Engineer: The target is an RNA polymerase sigma factor from Clavibacter, possibly just one domain of it: MNDRPAEHAIRAALLDSAADLLTYFERRVGLDDAPDLLGDLMATAWRRASSLPPSPEEARMWLFGIARHTLNNATRTERRHSHLLQRLRDITTRTVAPASDVGLEVRDAVGRLNEDDAELIRLVHWDGFSIEAAAELIGTPASTARSRYQRAKATLRAALSPSVGE

The starting design is a 76-residue minibinder: MASQREDQEEILDAIFEILSDPTDDSRKRARRYLAKFARVLNPTSREEFEERMREADRRLLEAIVGDDEDDERRRR

Predicted structure:
Amino acid sequence: MNDRPAEHAIRAALLDSAADLLTYFERRVGLDDAPDLLGDLMATAWRRASSLPPSPEEARMWLFGIARHTLNNATRTERRHSHLLQRLRDITTRTVAPASDVGLEVRDAVGRLNEDDAELIRLVHWDGFSIEAAAELIGTPASTARSRYQRAKATLRAALSPSVGE
Amino acid sequence: MASQREDQEEILDAIFEILSDPTDDSRKRARRYLAKFARVLNPTSREEFEERMREADRRLLEAIVGDDEDDERRRR
């Protein structure tokens, strides 16, 4: 324990962002699995505390970068199956309403995108990041992210509009 | 507000103490502690969480349809 200033800084950064980080995980893996991922994030951030950027905005982005890494490690095949299983379980405990459950169709379509495109959609629309901030988290130029975002939206629109036989 | 912040600080302090222990067990203990107290960080019931998920999905659909729907339904 020889990085006491870094430990103070990481404590402050986590205090500012932990609720948002937990929500980020909850939206992707559900209430049951999200605390485990947050714990993994905190352990990683603790070990890397000397790399924490000094400004609050950069520190928050750094923590979300760790969150993305943590999620990607957990989400190869198992995360998609766990997330899908969670949604299927939620649906089966309710009366089936396929024509009126557009949200289920949206989540399914997002899940069929490649992982980077799906996460870009989620970062913007679930987590409220600008495309520029989302690009930074993904590690790609903003212009590339804008192109991917538009293509991902077009793919989603095509997948979600087969009932539009107007 | 202040009391929620104080509760969050207490949880983080406890996690820091756990993680300061260099044993392999400390990561498991931190996760177990968080599993108990995650609702203090984000007090969301299962039912509220499910509703928020459905709302997020609906908002995404509206953004997809609205953004490209300039020539279709909503913009007109």

How does it sit?

Analyst: The structures come from modelling, and the effects on binding are computed from them rather than measured. Binder helix 1 lays L12, F16 and L19 along a hydrophobic patch that includes target L14, M42 and W46, while its R5 and D13 form salt bridges with target D16 and R11. Helix 2 covers target P35, L38 and D40. In helix 3, F49 meets target L31, D57 pairs with target R107, and L60, L61 and I64 rest against a surface that includes target V106, I121 and L156.

Engineer: Is I to E at position 64 predicted to be a gain-of-affinity mutation?

Analyst: No, predicted affinity falls sharply. Binder I64 lies against target K153, L156 and R157, whereas glutamate keeps only L156 and forms no salt bridge with either basic residue. This spot probably favors a nonpolar side chain despite the charges around it. The starting design remains the reference.

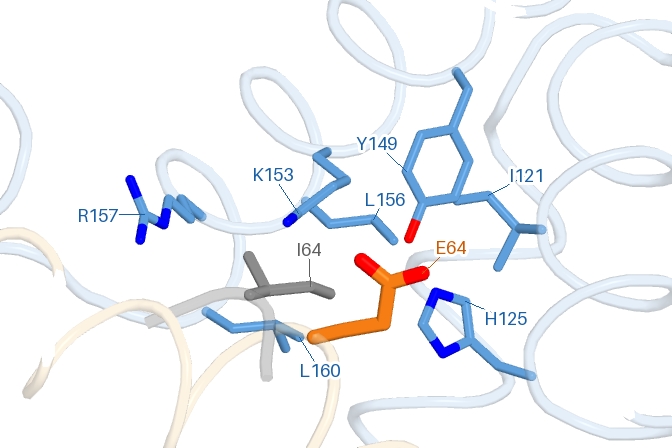
I to E at position 64, with the old side chain gray, the new one orange, and target residues including K153, L156 and R157 blue. In every panel, a dashed line is a polar contact in that particular model; the text follows the consensus of the predictions, so the two can differ.

Engineer: What would you expect S to R at position 20 to do to binding strength?

Analyst: Probably nothing. The serine in helix 1 only grazes target M1 and W46. Arginine leans on W46 and pairs with target E7, but also approaches target R4, so attraction and repulsion may cancel. The serine stays.

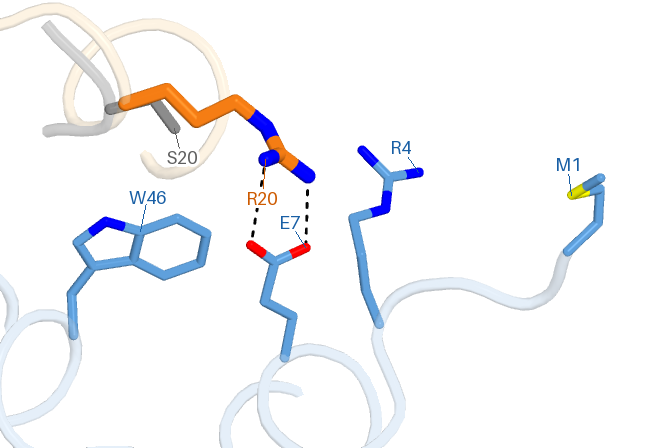
S to R at position 20, with target M1, R4, E7 and W46.

Engineer: Should A to G at position 63 be considered a gain-of-binding mutation?

Analyst: Yes, it is predicted to gain binding, and it becomes the reference. Both residues merely brush target H125 and K153. Nearby, however, binder L60 adds contacts with target V110 and W126, and binder L34 reaches target G39, while binder R27 leaves target A43. Glycine usually destabilizes a helix, but removing the methyl group may let helix 3 settle more snugly.

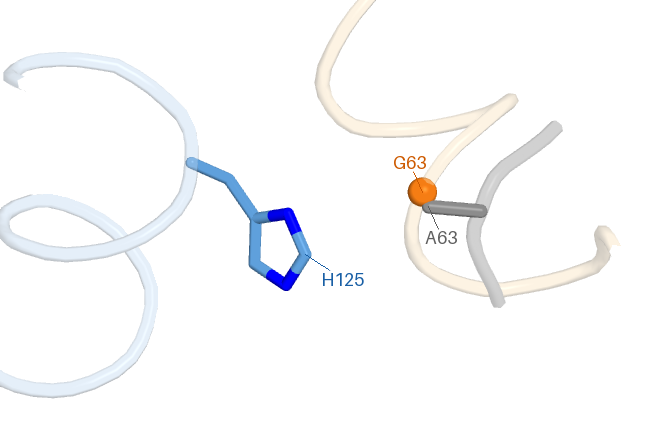
A to G at position 63, with target H125.

Engineer: Would F to L at position 49 hurt the binder's grip?

Analyst: Yes, it is expected to weaken binding. In the reference, the ring rests on target E26, G30 and L31. Leucine loses G30, and further along helix 3, binder L60 gives up target V110 and W126. A broad ring may help seat the whole helix, and F49 is kept.

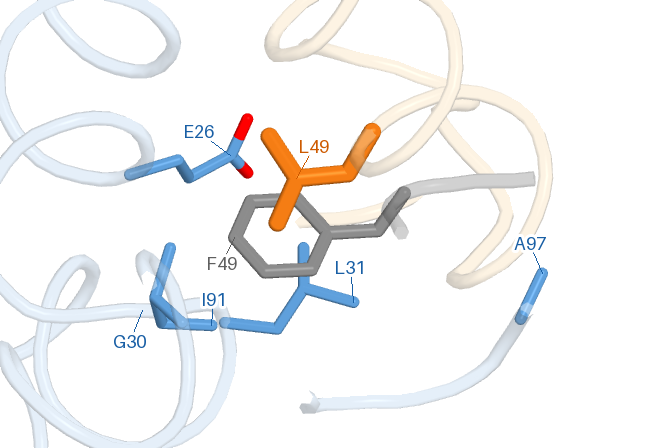
F to L at position 49, with target E26, G30 and L31.

Engineer: Tell me whether L to V at position 60 affects binding.

Analyst: It doesn't appear to in the predictions, so the reference stands. The shorter valine keeps target V106, I121 and H125 but no longer reaches V110 or W126. Binder R59 gains a hydrogen bond to the backbone of target W126, which may offset the loss.

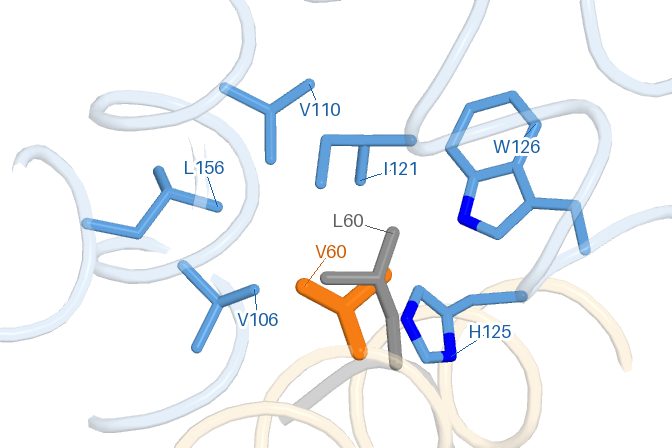
L to V at position 60, with target V106, V110, I121, H125 and W126.

Engineer: Is F to Y at position 16 expected to raise affinity?

Analyst: No, it lowers the computed affinity and is dropped. Binder F16 nestles against target R11, L14 and W46, and tyrosine retains only W46. The added hydroxyl probably fits poorly among these largely nonpolar surfaces and displaces the ring.

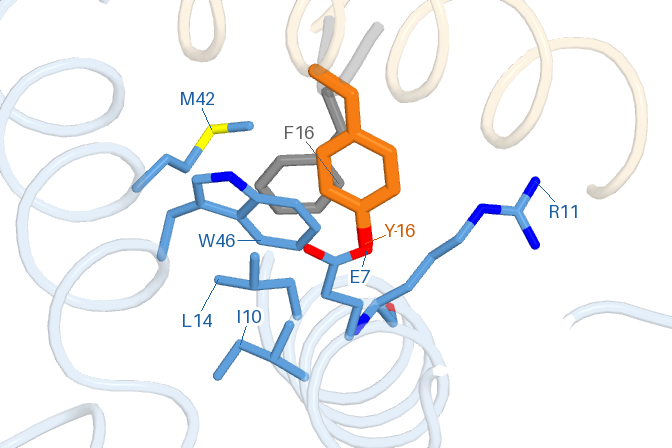
F to Y at position 16, with target R11, L14 and W46.

Engineer: What do you expect from R to W at position 5, if anything?

Analyst: Weaker binding is the prediction. Near the start of helix 1, the arginine lies along target L15 and forms a salt bridge with target D16. Tryptophan finds no lasting contact, and a new hydrogen bond from binder S20 to target W46 apparently cannot compensate. R5 stays.

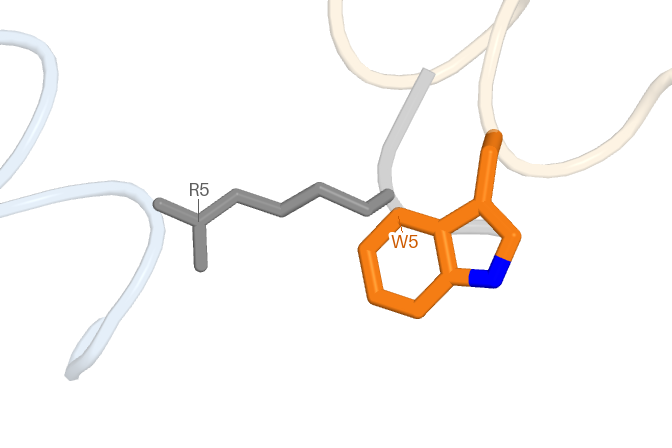
R to W at position 5, with the old binder laid onto the new pose.

Engineer: Should R to E at position 5 count as a gain of binding?

Analyst: No, it loses binding in the model, so the reference is unchanged. Glutamate holds on to neither target L15 nor D16. It puts a negative charge where a positive one pairs with an aspartate, and the missing salt bridge is a plausible cost shared with tryptophan.

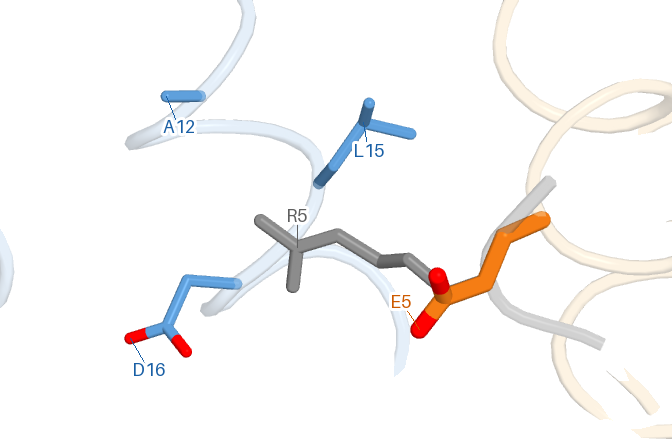
R to E at position 5, with target A12, L15 and D16.

Engineer: Would F to M at position 49 loosen the binder's hold?

Analyst: Yes, predicted binding weakens, and the mutation is set aside. Methionine keeps target L31 but loses E26 and G30, and binder N42 loses its hydrogen bond to target E26. Taken with leucine, this suggests that being hydrophobic is not enough here.

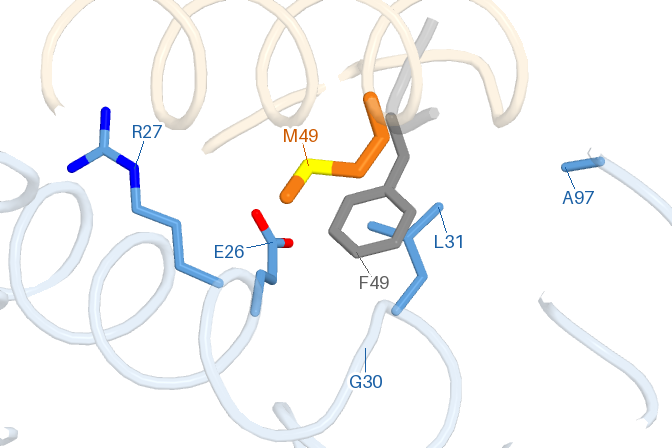
F to M at position 49, with target E26, G30 and L31.

Engineer: Tell me whether L to N at position 19 changes how the binder binds.

Analyst: It seems to: modelled binding weakens. The leucine in helix 1 sits against target A43, which asparagine hardly reaches. A shorter, polar amide is probably a poor cover for that nonpolar spot, and the reference keeps L19.

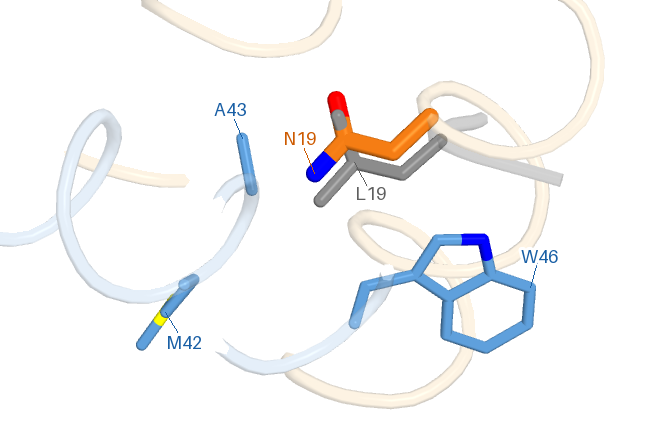
L to N at position 19, with target M42, A43 and W46.

Engineer: Is F to Y at position 49 a predicted gain in affinity?

Analyst: No, computed affinity is about the same, so phenylalanine stays. Tyrosine preserves the contacts with target E26, G30 and L31 and adds a hydrogen bond to the E26 backbone, with no evident benefit. This step supports the idea that the aromatic ring is what matters.

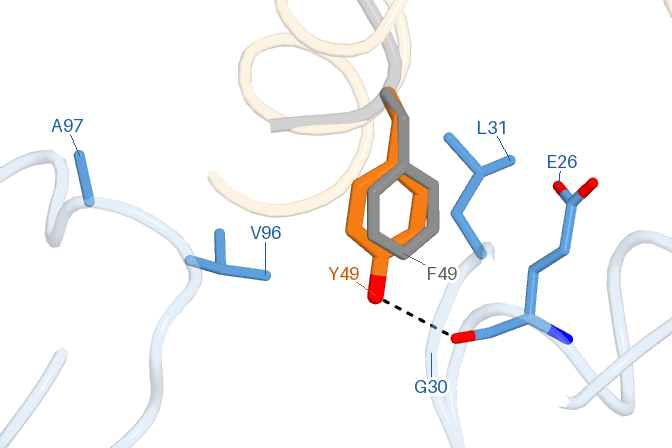
F to Y at position 49, with target E26, G30, L31, V96 and A97.

Engineer: How would you expect D to S at position 57 to affect binding strength?

Analyst: It probably weakens it, going by the predictions. The aspartate in helix 3 touches target G103 and forms a salt bridge with target R107. Serine touches target G103 and V106 but has no charge to offer R107, which likely explains the loss. D57 is retained.

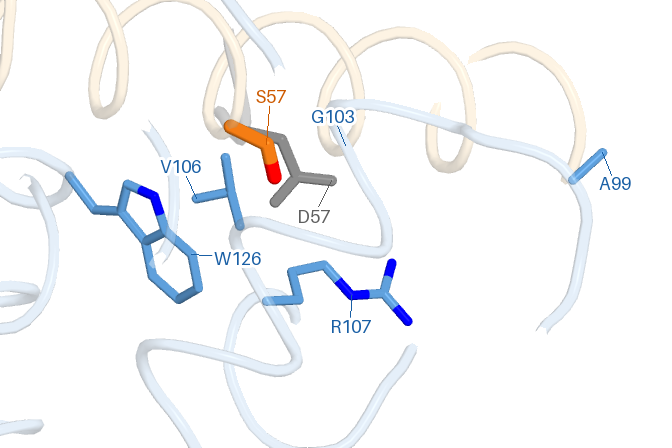
D to S at position 57, with target G103, V106 and R107.

Engineer: Should S to T at position 45 be seen as a gain-of-binding mutation?

Analyst: No, it is predicted to be neutral and is not carried forward. This loop serine only skims target L31, and threonine makes no stable contact, so little seems to be at stake.

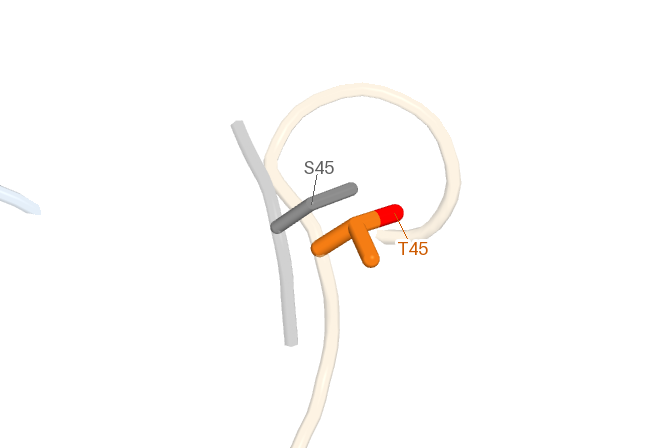
S to T at position 45 of the binder.

Engineer: Would F to S at position 16 hurt the grip on the target?

Analyst: Yes, it is expected to weaken binding, and F16 stays. Serine keeps target W46 but loses R11 and L14, just as tyrosine does. With both a smaller and a larger hydroxyl-bearing residue falling short, the site seems to favor phenylalanine's fully nonpolar bulk.

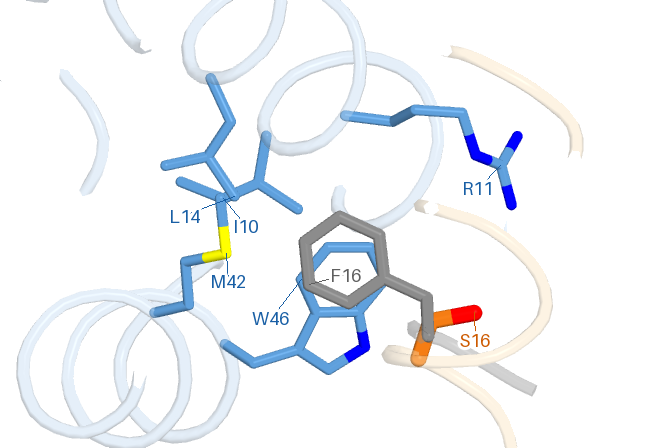
F to S at position 16, with target R11, L14, M42 and W46.

Engineer: Tell me whether Y to K at position 33 has any effect on binding.

Analyst: It seems to: predicted binding improves, and this becomes the reference. Neither residue, in helix 2, holds a consistent contact with the target, so direct contacts do not explain the gain. The pose does shift: binder Q8, L34 and A35 pick up target L15, A43 and D36 respectively, while binder A38 and L41 leave target L22, and L41 also leaves target A19. The effect may be indirect.

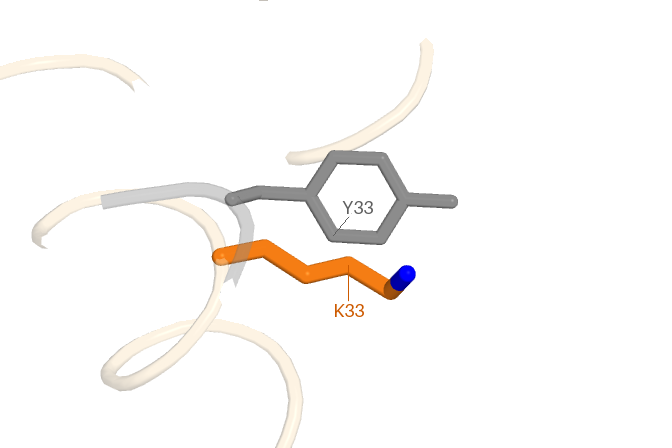
Y to K at position 33, with the old binder laid onto the new pose.

Engineer: On this reference, is S to R at position 20 expected to increase affinity?

Analyst: No, predicted affinity is again essentially unchanged, and serine stays. Here the serine has no regular partner, while arginine pairs with target E7 without crowding target R4. Repulsion therefore seems an incomplete explanation for the earlier step, and this salt bridge may simply be worth little.

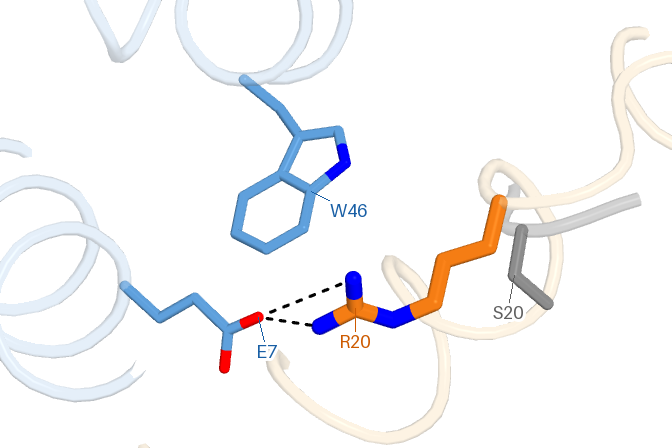
S to R at position 20, with target E7 and W46.

Engineer: Which design comes out best overall?

Analyst: The one carrying A to G at position 63 and Y to K at position 33, which is predicted to bind far better than the start: MASQREDQEEILDAIFEILSDPTDDSRKRARRKLAKFARVLNPTSREEFEERMREADRRLLEGIVGDDEDDERRRR

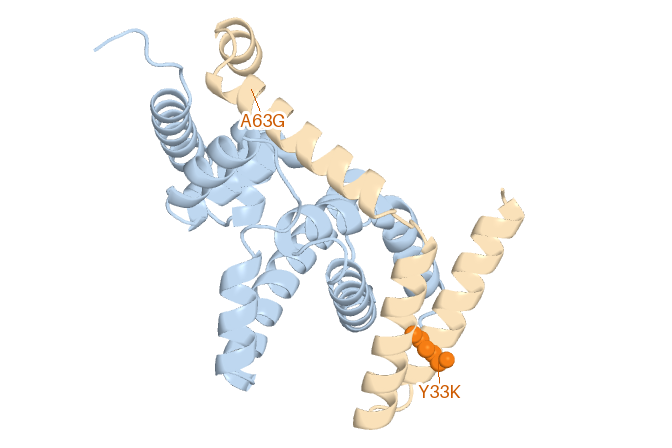
The final complex, with the target pale blue, the binder pale orange, and the mutated positions 33 and 63 as orange spheres.

Engineer: What does this target want from a binder?

Analyst: The predictions favor helices that cover its nonpolar patches, with salt bridges alongside. On binder helix 1, that means phenylalanine at 16 against target L14 and W46, leucine at 19, and arginine at 5 for target D16. On helix 3, it means an aromatic ring at 49 over target E26, G30 and L31, aspartate at 57 for target R107, leucine or valine at 60, and isoleucine at 64 against target L156. They also favor glycine at 63 and lysine at 33, which make little or no contact and may help by adjusting how the helices sit.

They disfavor polar replacements at 16 and 19, leucine or methionine at 49, breaking the charge pairs at 5 and 57, and above all glutamate at 64. An extra salt bridge at 20 or hydrogen bond at 49 is tolerated but brings no predicted gain.